User: The target is a bacterial DUF971 domain-containing protein: MTLGKSKTPVIKSLHEVGSYAVGVQWSDGHDSIYPLENLRRFCPCDSCRGNVQGELPQASKRLRQFSRLGAQGVFLGWGDGHETLYTTHQLRELCRCAYCVTEPERPITGG
The starting minibinder, 83 residues long, is: SEDEEEAIIASIDEAGRDIEEILERNGTGMYPRLLRAWRKIVKIMAKQIGSPEFEKRAERTYDKAARKVKKVYKRVKKRNGNS

Structure prediction before any mutation:
Amino acid sequence: MTLGKSKTPVIKSLHEVGSYAVGVQWSDGHDSIYPLENLRRFCPCDSCRGNVQGELPQASKRLRQFSRLGAQGVFLGWGDGHETLYTTHQLRELCRCAYCVTEPERPITGG
Amino acid sequence: SEDEEEAIIASIDEAGRDIEEILERNGTGMYPRLLRAWRKIVKIMAKQIGSPEFEKRAERTYDKAARKVKKVYKRVKKRNGNS
């Protein structure tokens, strides 16, 4: 086994969870569940800056497409045409749920 | 760091393969959006390294991988009856 170097968890797969969330399978065995509204509100693009205020029209929180972009990126296309890009670091930081805090396989150092 | 640089380079090639699979299964409609998103994430990740030399390396890696994806795009577009 030659994978003994320091490893940041990466994305193995994405899947829909009902019609309201995206699930992420991580390489460390964890599953994260992200409500679509949260993914939209925390969009890190220049316009949203990780802080989408108040109101979310239905089209802006409806997912039209999503895809992994390699092991370290996720693309989300919304019903209103807006696009969101997340890195694995951004997604892991959003997932400060009990799963990640209780049993981190390795501390997330950010680099 | 060199470990982060290698991970970014590998992820560029992997994203290219991810896009090729989408094109094969879903057709070519998402090609422009996926390429734009792919290039953006490459730039974001490469800038975090803070090395102009690495940014150029990442851009060249992206260009090479994107040419491969473009070949798949053209093949799938032709197969779907646009030829």
Where do they meet?

Advisor: The binder's first two helices lie across target strands and a loop holding Ala71 and Gln72. The target offers hydrophobic Leu69, Phe75 and Leu85, along with charged Arg68 and Glu83 and polar Gln65. All structures and binding outcomes here are computational estimates, not measurements.

User: What does R33K + R39K do in helix 2?

Advisor: Predicted affinity is essentially unchanged. Lys33 keeps the salt bridge that Arg33 makes with target Glu83, so either positive side chain seems to serve. Position 39 has no lasting target contact in either form. The starting sequence remains the working design, the base for the next step.

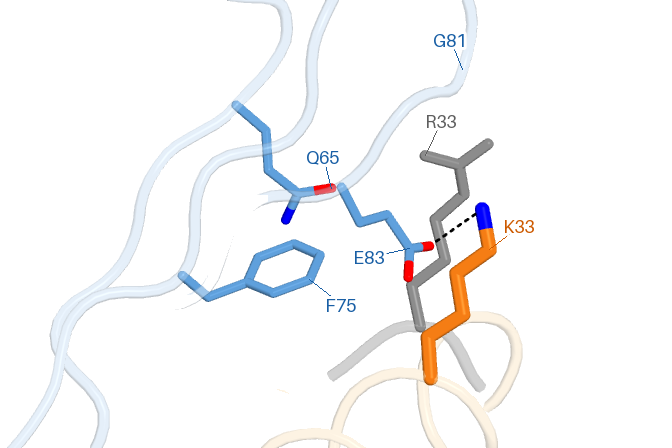
R33K near target Glu83 and Phe75, with the old side chain gray, the new one orange and target residues blue. Each close-up shows one of several predicted models, with close polar atoms joined by dashes; the text counts only contacts that most of the models share.

User: And E4N + E14K, in helix 1?

Advisor: This pair is predicted to weaken binding and is dropped. Binder Glu4 makes no steady contact, whereas Glu14 forms a salt bridge with target Arg68 and a hydrogen bond to the backbone of target Ala71. The variant cannot be placed reliably. A lysine facing arginine would plausibly be repelled, though neither mutation is tested alone.

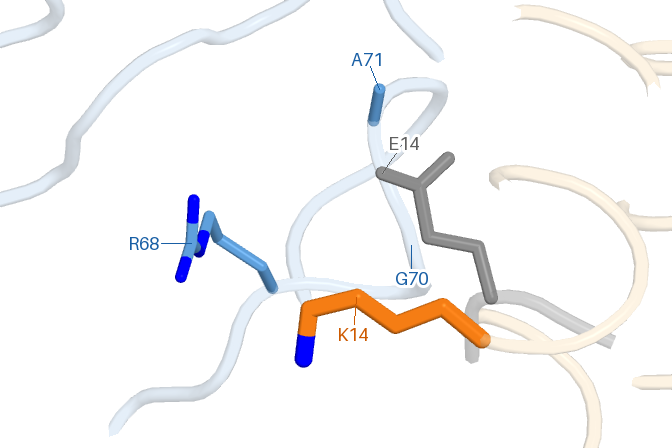
E14K beside target Arg68, Gly70 and Ala71.

User: How about A15V + M45Y?

Advisor: The modelled interaction gets weaker, so the working design stays. Ala15 in helix 1 rests against target Leu69, and Met45 in helix 2 against target Gln72. Both replacements are bulkier and could crowd the interface, but with no dependable bound structure, the cause stays open.

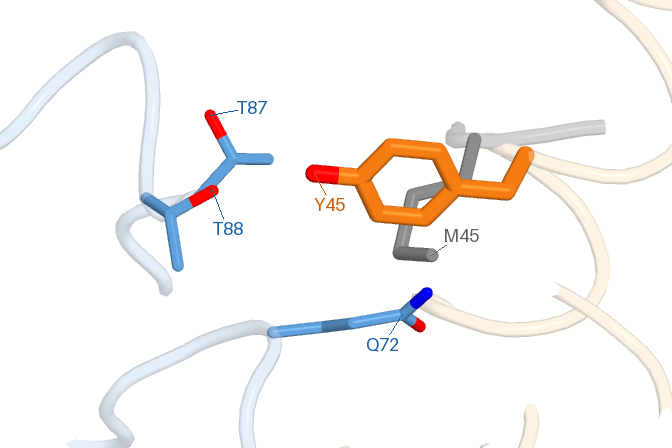
M45Y with target Gln72, Thr87 and Thr88.

User: What happens with G16A + N26Q, in helix 1?

Advisor: Predicted affinity rises sharply, and this becomes the working design. Asn26 has no stable partner, while Gln26, one methylene longer, hydrogen-bonds to target Gln65. Binder Ser11 also gains contact with target Ala71. Position 16 stays off the target, but alanine generally stabilizes a helix better than glycine. Longer reach, a steadier helix or both could explain the gain.

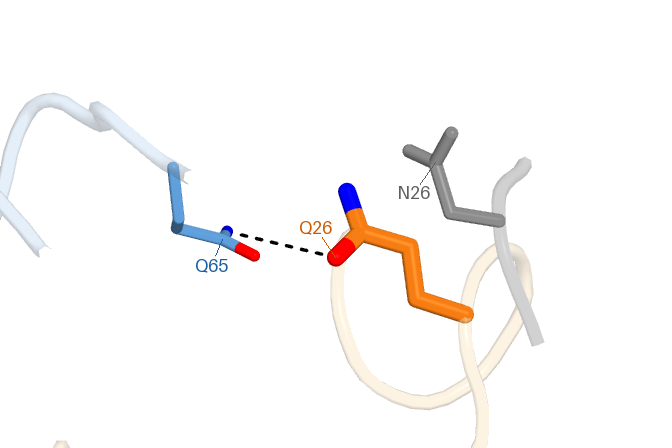
N26Q and target Gln65.

User: What follows from D18E + Q26K?

Advisor: The predicted effect is strongly negative, and neither mutation is kept. Like Asp18, binder Glu18 pairs with target Arg68 and hydrogen-bonds to the backbone of target Gly70. Lys26, however, loses the hydrogen bond to target Gln65 and only grazes it. That is the visible loss, although the more flexible glutamate may carry its own cost.

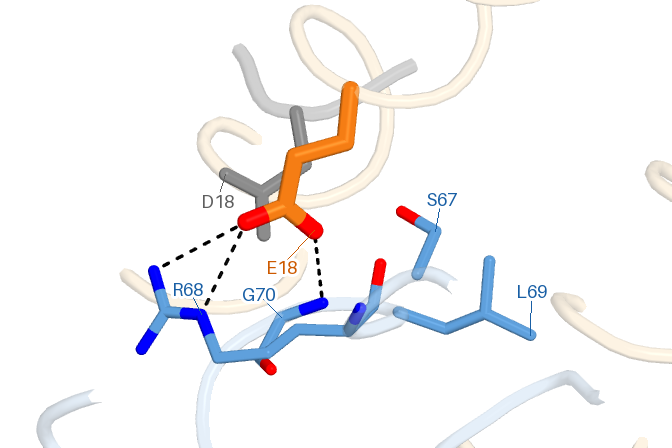
D18E alongside target Arg68, Leu69 and Gly70.

User: Where does D18S + I41T lead?

Advisor: It is expected to reduce affinity greatly and is set aside. No trustworthy binding arrangement emerges, so only the old contacts offer clues. Serine cannot reproduce Asp18's salt bridge with target Arg68. In helix 2, Ile41 nestles against target Gln72, Gly73, Leu85 and Thr87, a patch that the smaller, polar threonine probably fills less well.

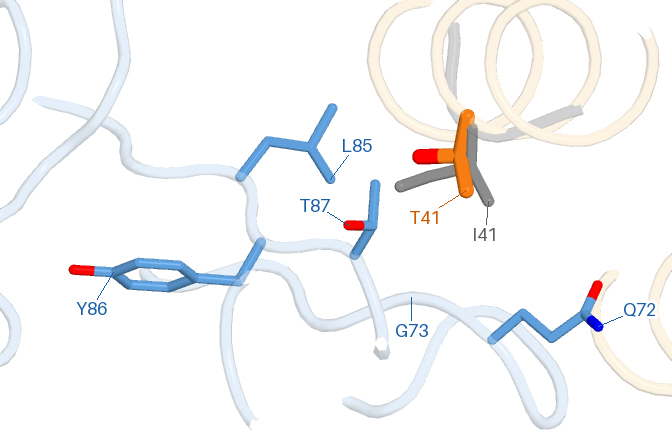
I41T laid onto the earlier design's pose, with target Gln72, Gly73, Leu85 and Thr87.

User: What about A37L alone, in helix 2?

Advisor: Predicted affinity falls steeply, so Ala37 stays. Its methyl group sits against target Leu85, and the leucine variant has no convincing placement. The helix probably lies too close to the target here to admit a large side chain, even a hydrophobic one.

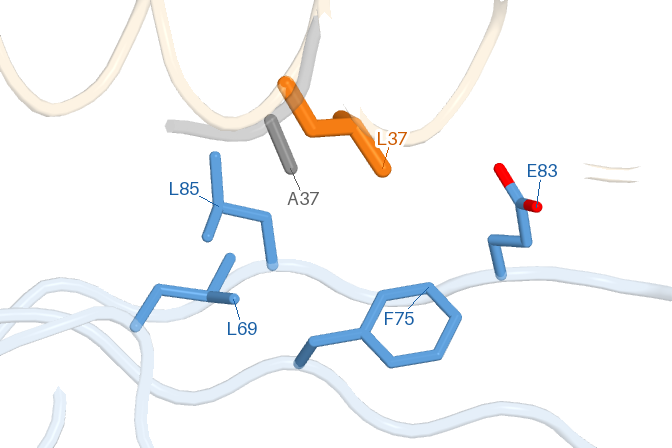
A37L among target Leu69, Phe75, Glu83 and Leu85.

User: How does S11G + D63R fare?

Advisor: The modelled interaction gets much weaker, and the pair is discarded. In helix 1, Ser11 hydrogen-bonds to the backbone of target Ala71 and Gln72. Gly11 lacks the hydroxyl and merely brushes target Gly70 and Gln72, and binder Glu14 loses its salt bridge to target Arg68. Binder position 63, in helix 3, makes no steady contact either way. The lost loop bonds are a likely cause, but the charge reversal could contribute.

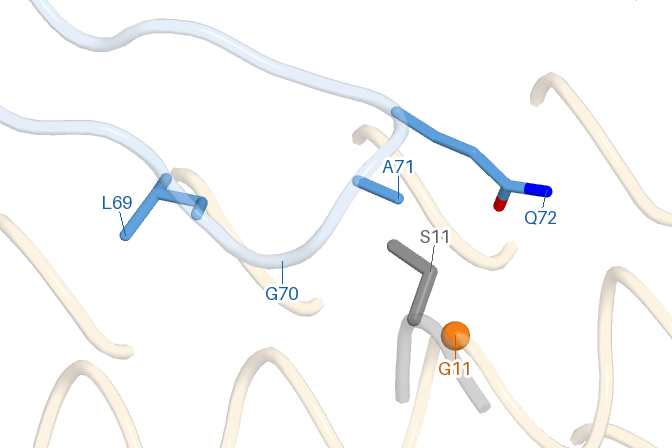
S11G next to target Gly70, Ala71 and Gln72.

User: And W38N, in helix 2?

Advisor: This mutation is predicted to weaken binding severely, so Trp38 is retained. Both residues only skim target Leu69, which explains little. Elsewhere, binder Ser11 loses packing against target Ala71, and binder Ile41 against target Thr87. The large tryptophan may support the binder's own fold, holding other side chains in position.

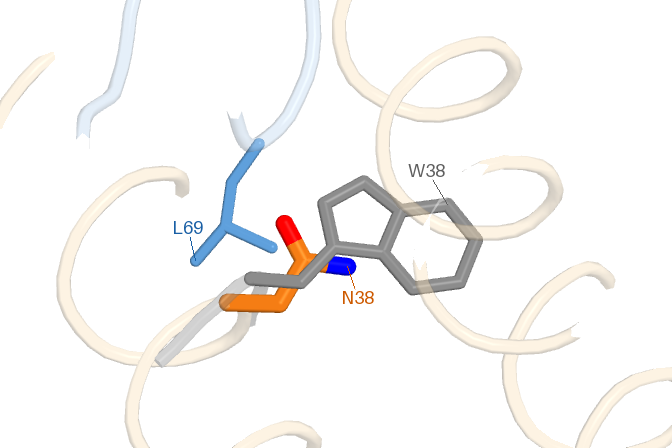
W38N and target Leu69.

User: What does K40F do on the same helix?

Advisor: Its predicted effect is strongly negative, and Lys40 stays. Both side chains lean on target Leu85, while binder Ser11 loses its packing against target Ala71 in the variant. These contacts do not account for so large a drop.

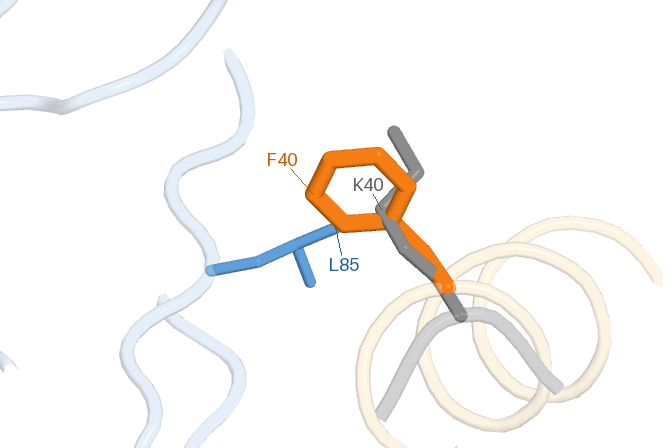
K40F beside target Leu85.

User: Suppose the step is E14L + D18L?

Advisor: Predicted affinity falls a long way, leaving the working design as it is. Both binder acids form salt bridges with target Arg68, and they hydrogen-bond to the target backbone, Glu14 at Ala71 and Asp18 at Gly70. Leucine can do neither. The variant's binding mode is uncertain, but this part of the site appears to need polar partners.

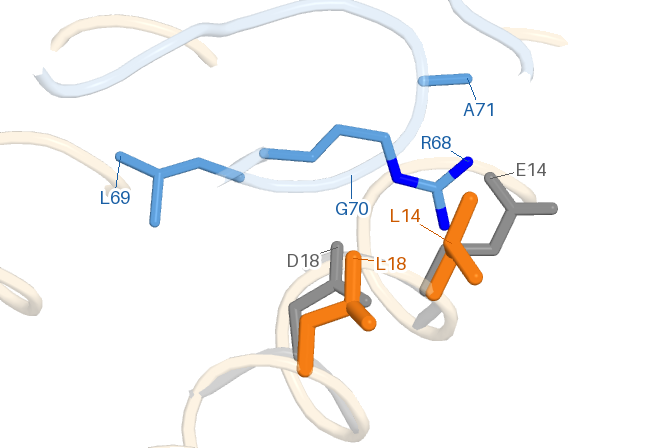
E14L and D18L laid onto the earlier design's pose, with target Arg68, Gly70 and Ala71.

User: What comes of D18S + Q26M?

Advisor: The pair is expected to reduce affinity sharply and is not carried forward. Ser18 lacks the charge that pairs with target Arg68, and Met26 lacks the amide that bonds to target Gln65. No reliable complex is available to separate these effects. Every variant replacing Asp18 so far fares much worse, though always with a second mutation present.

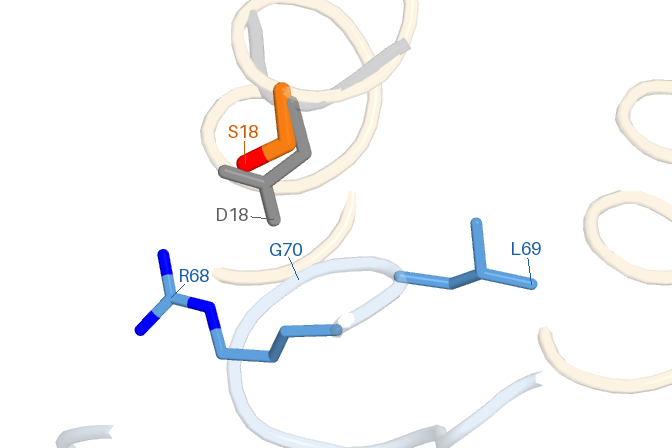
D18S laid onto the earlier design's pose, with target Arg68, Leu69 and Gly70.

User: And I19A + A37V?

Advisor: The modelled interaction becomes far weaker, so both are rejected. Ile19 in helix 1 touches target Leu69, and alanine would probably leave a gap there. Val37 adds a branched side chain where alanine meets target Leu85. Crowding would agree with A37L, but the paired mutations and an unresolved pose leave that an inference.

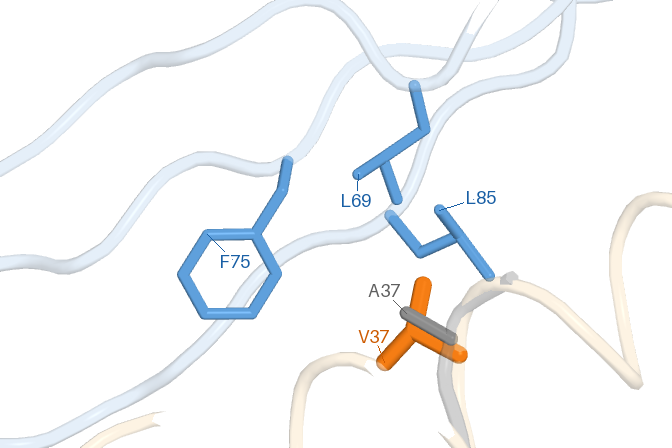
A37V laid onto the earlier design's pose, with target Leu69, Phe75 and Leu85.

User: How does S11Y turn out?

Advisor: It is predicted to weaken binding greatly, and Ser11 remains. The variant settles into no clear position on the target. Tyrosine has a hydroxyl too, but at the end of a large ring, probably too far out to repeat serine's bonds to the backbone of target Ala71 and Gln72. Together with the glycine variant, this suggests a need for a short hydrogen-bonding side chain.

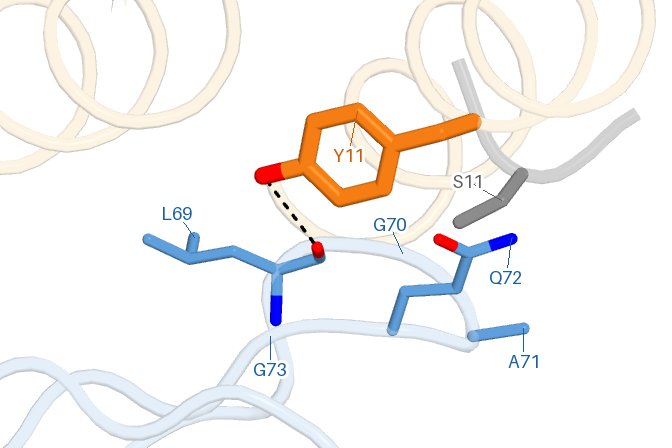
S11Y with target Gly70, Ala71, Gln72 and Gly73.

User: What is the effect of I41L?

Advisor: It is expected to enhance affinity greatly and joins the working design. Leu41 keeps isoleucine's contacts with target Gln72, Gly73 and Leu85 but trades target Thr87 for Leu69. Binder Arg36 also gains a salt bridge with target Glu83. Some packing is lost: binder Ser11 with target Ala71, binder Ala37 with target Leu85, and binder Ile44 with target Thr87. Leucine is the same size but branches farther from the backbone, which may seat helix 2 better on the hydrophobic patch.

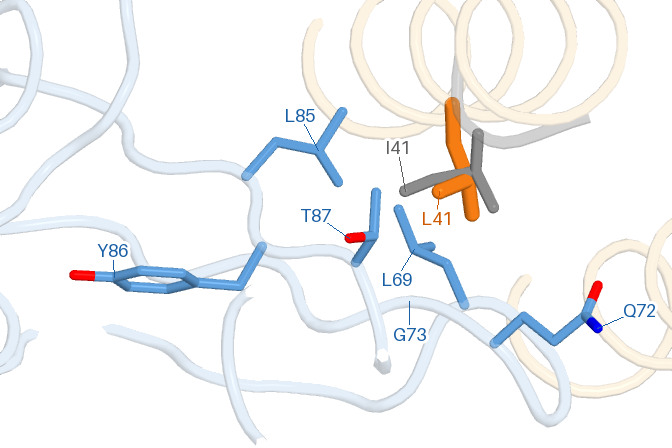
I41L among target Leu69, Gln72, Gly73, Leu85 and Thr87.

User: And M30L + M45L, both in helix 2?

Advisor: Predicted affinity holds about level, so the working design keeps its methionines. Leu30 retains Met30's contact with target Gln65 but not with target Phe75. Leu45 meets target Gln72 as Met45 does, and the backbone of binder Ala7 gains a hydrogen bond to that glutamine. The leucines seem tolerated, at least together.

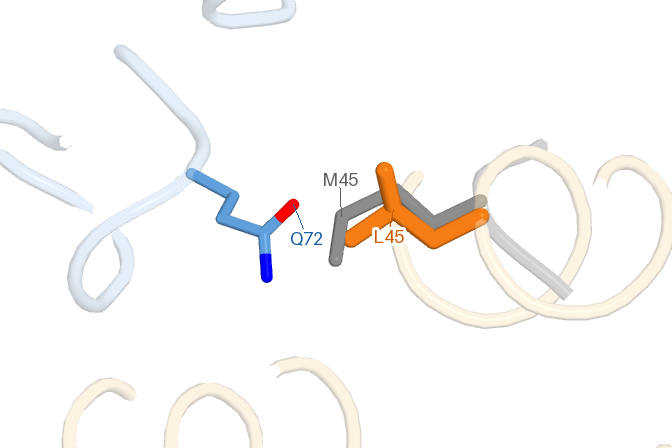
M45L and target Gln72.

User: Which design ranks highest overall?

Advisor: The one carrying G16A + N26Q + I41L, with a confidently modelled interface and far stronger predicted binding than the start: SEDEEEAIIASIDEAARDIEEILERQGTGMYPRLLRAWRKLVKIMAKQIGSPEFEKRAERTYDKAARKVKKVYKRVKKRNGNS

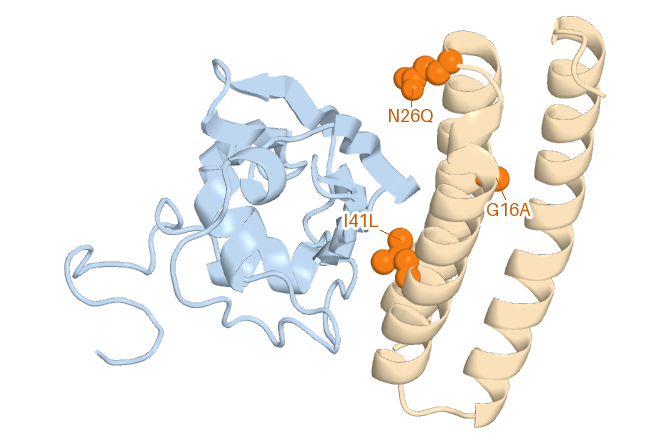
The whole final complex, with the target pale blue, the binder pale orange and the side chains changed by G16A + N26Q + I41L as orange spheres.

User: What does this target want from a binder?

Advisor: The predictions favor a closely fitted hydrophobic center. Binder Ala15 and Ile19 meet target Leu69, while binder Met30, Leu34 and a small Ala37 cover target Phase75's ring, and leucine at position 41 spans target Leu69 and Leu85. Binder Lys40 and Met45 add contacts with target Leu85 and Gln72, respectively, and Trp38 may support the fold.

Around that center, they favor matched polar groups: a short Ser11 for the target's loop backbone, acidic Glu14 and Asp18 for the target stretch from Arg68 to Ala71, and positive side chains at binder positions 33 and 36 for target Glu83. Binder Ala16 and Gln26 are favored as a pair, although the bond to target Gln65 is not among the final model's steady contacts.

They argue against bulk at binder positions 11 and 37, phenylalanine at 40, asparagine at 38, and combinations that strip the acids from 14 or 18. Added hydrophobicity is not enough by itself: the predictions favor it where the shape fits and the surrounding polar bonds survive.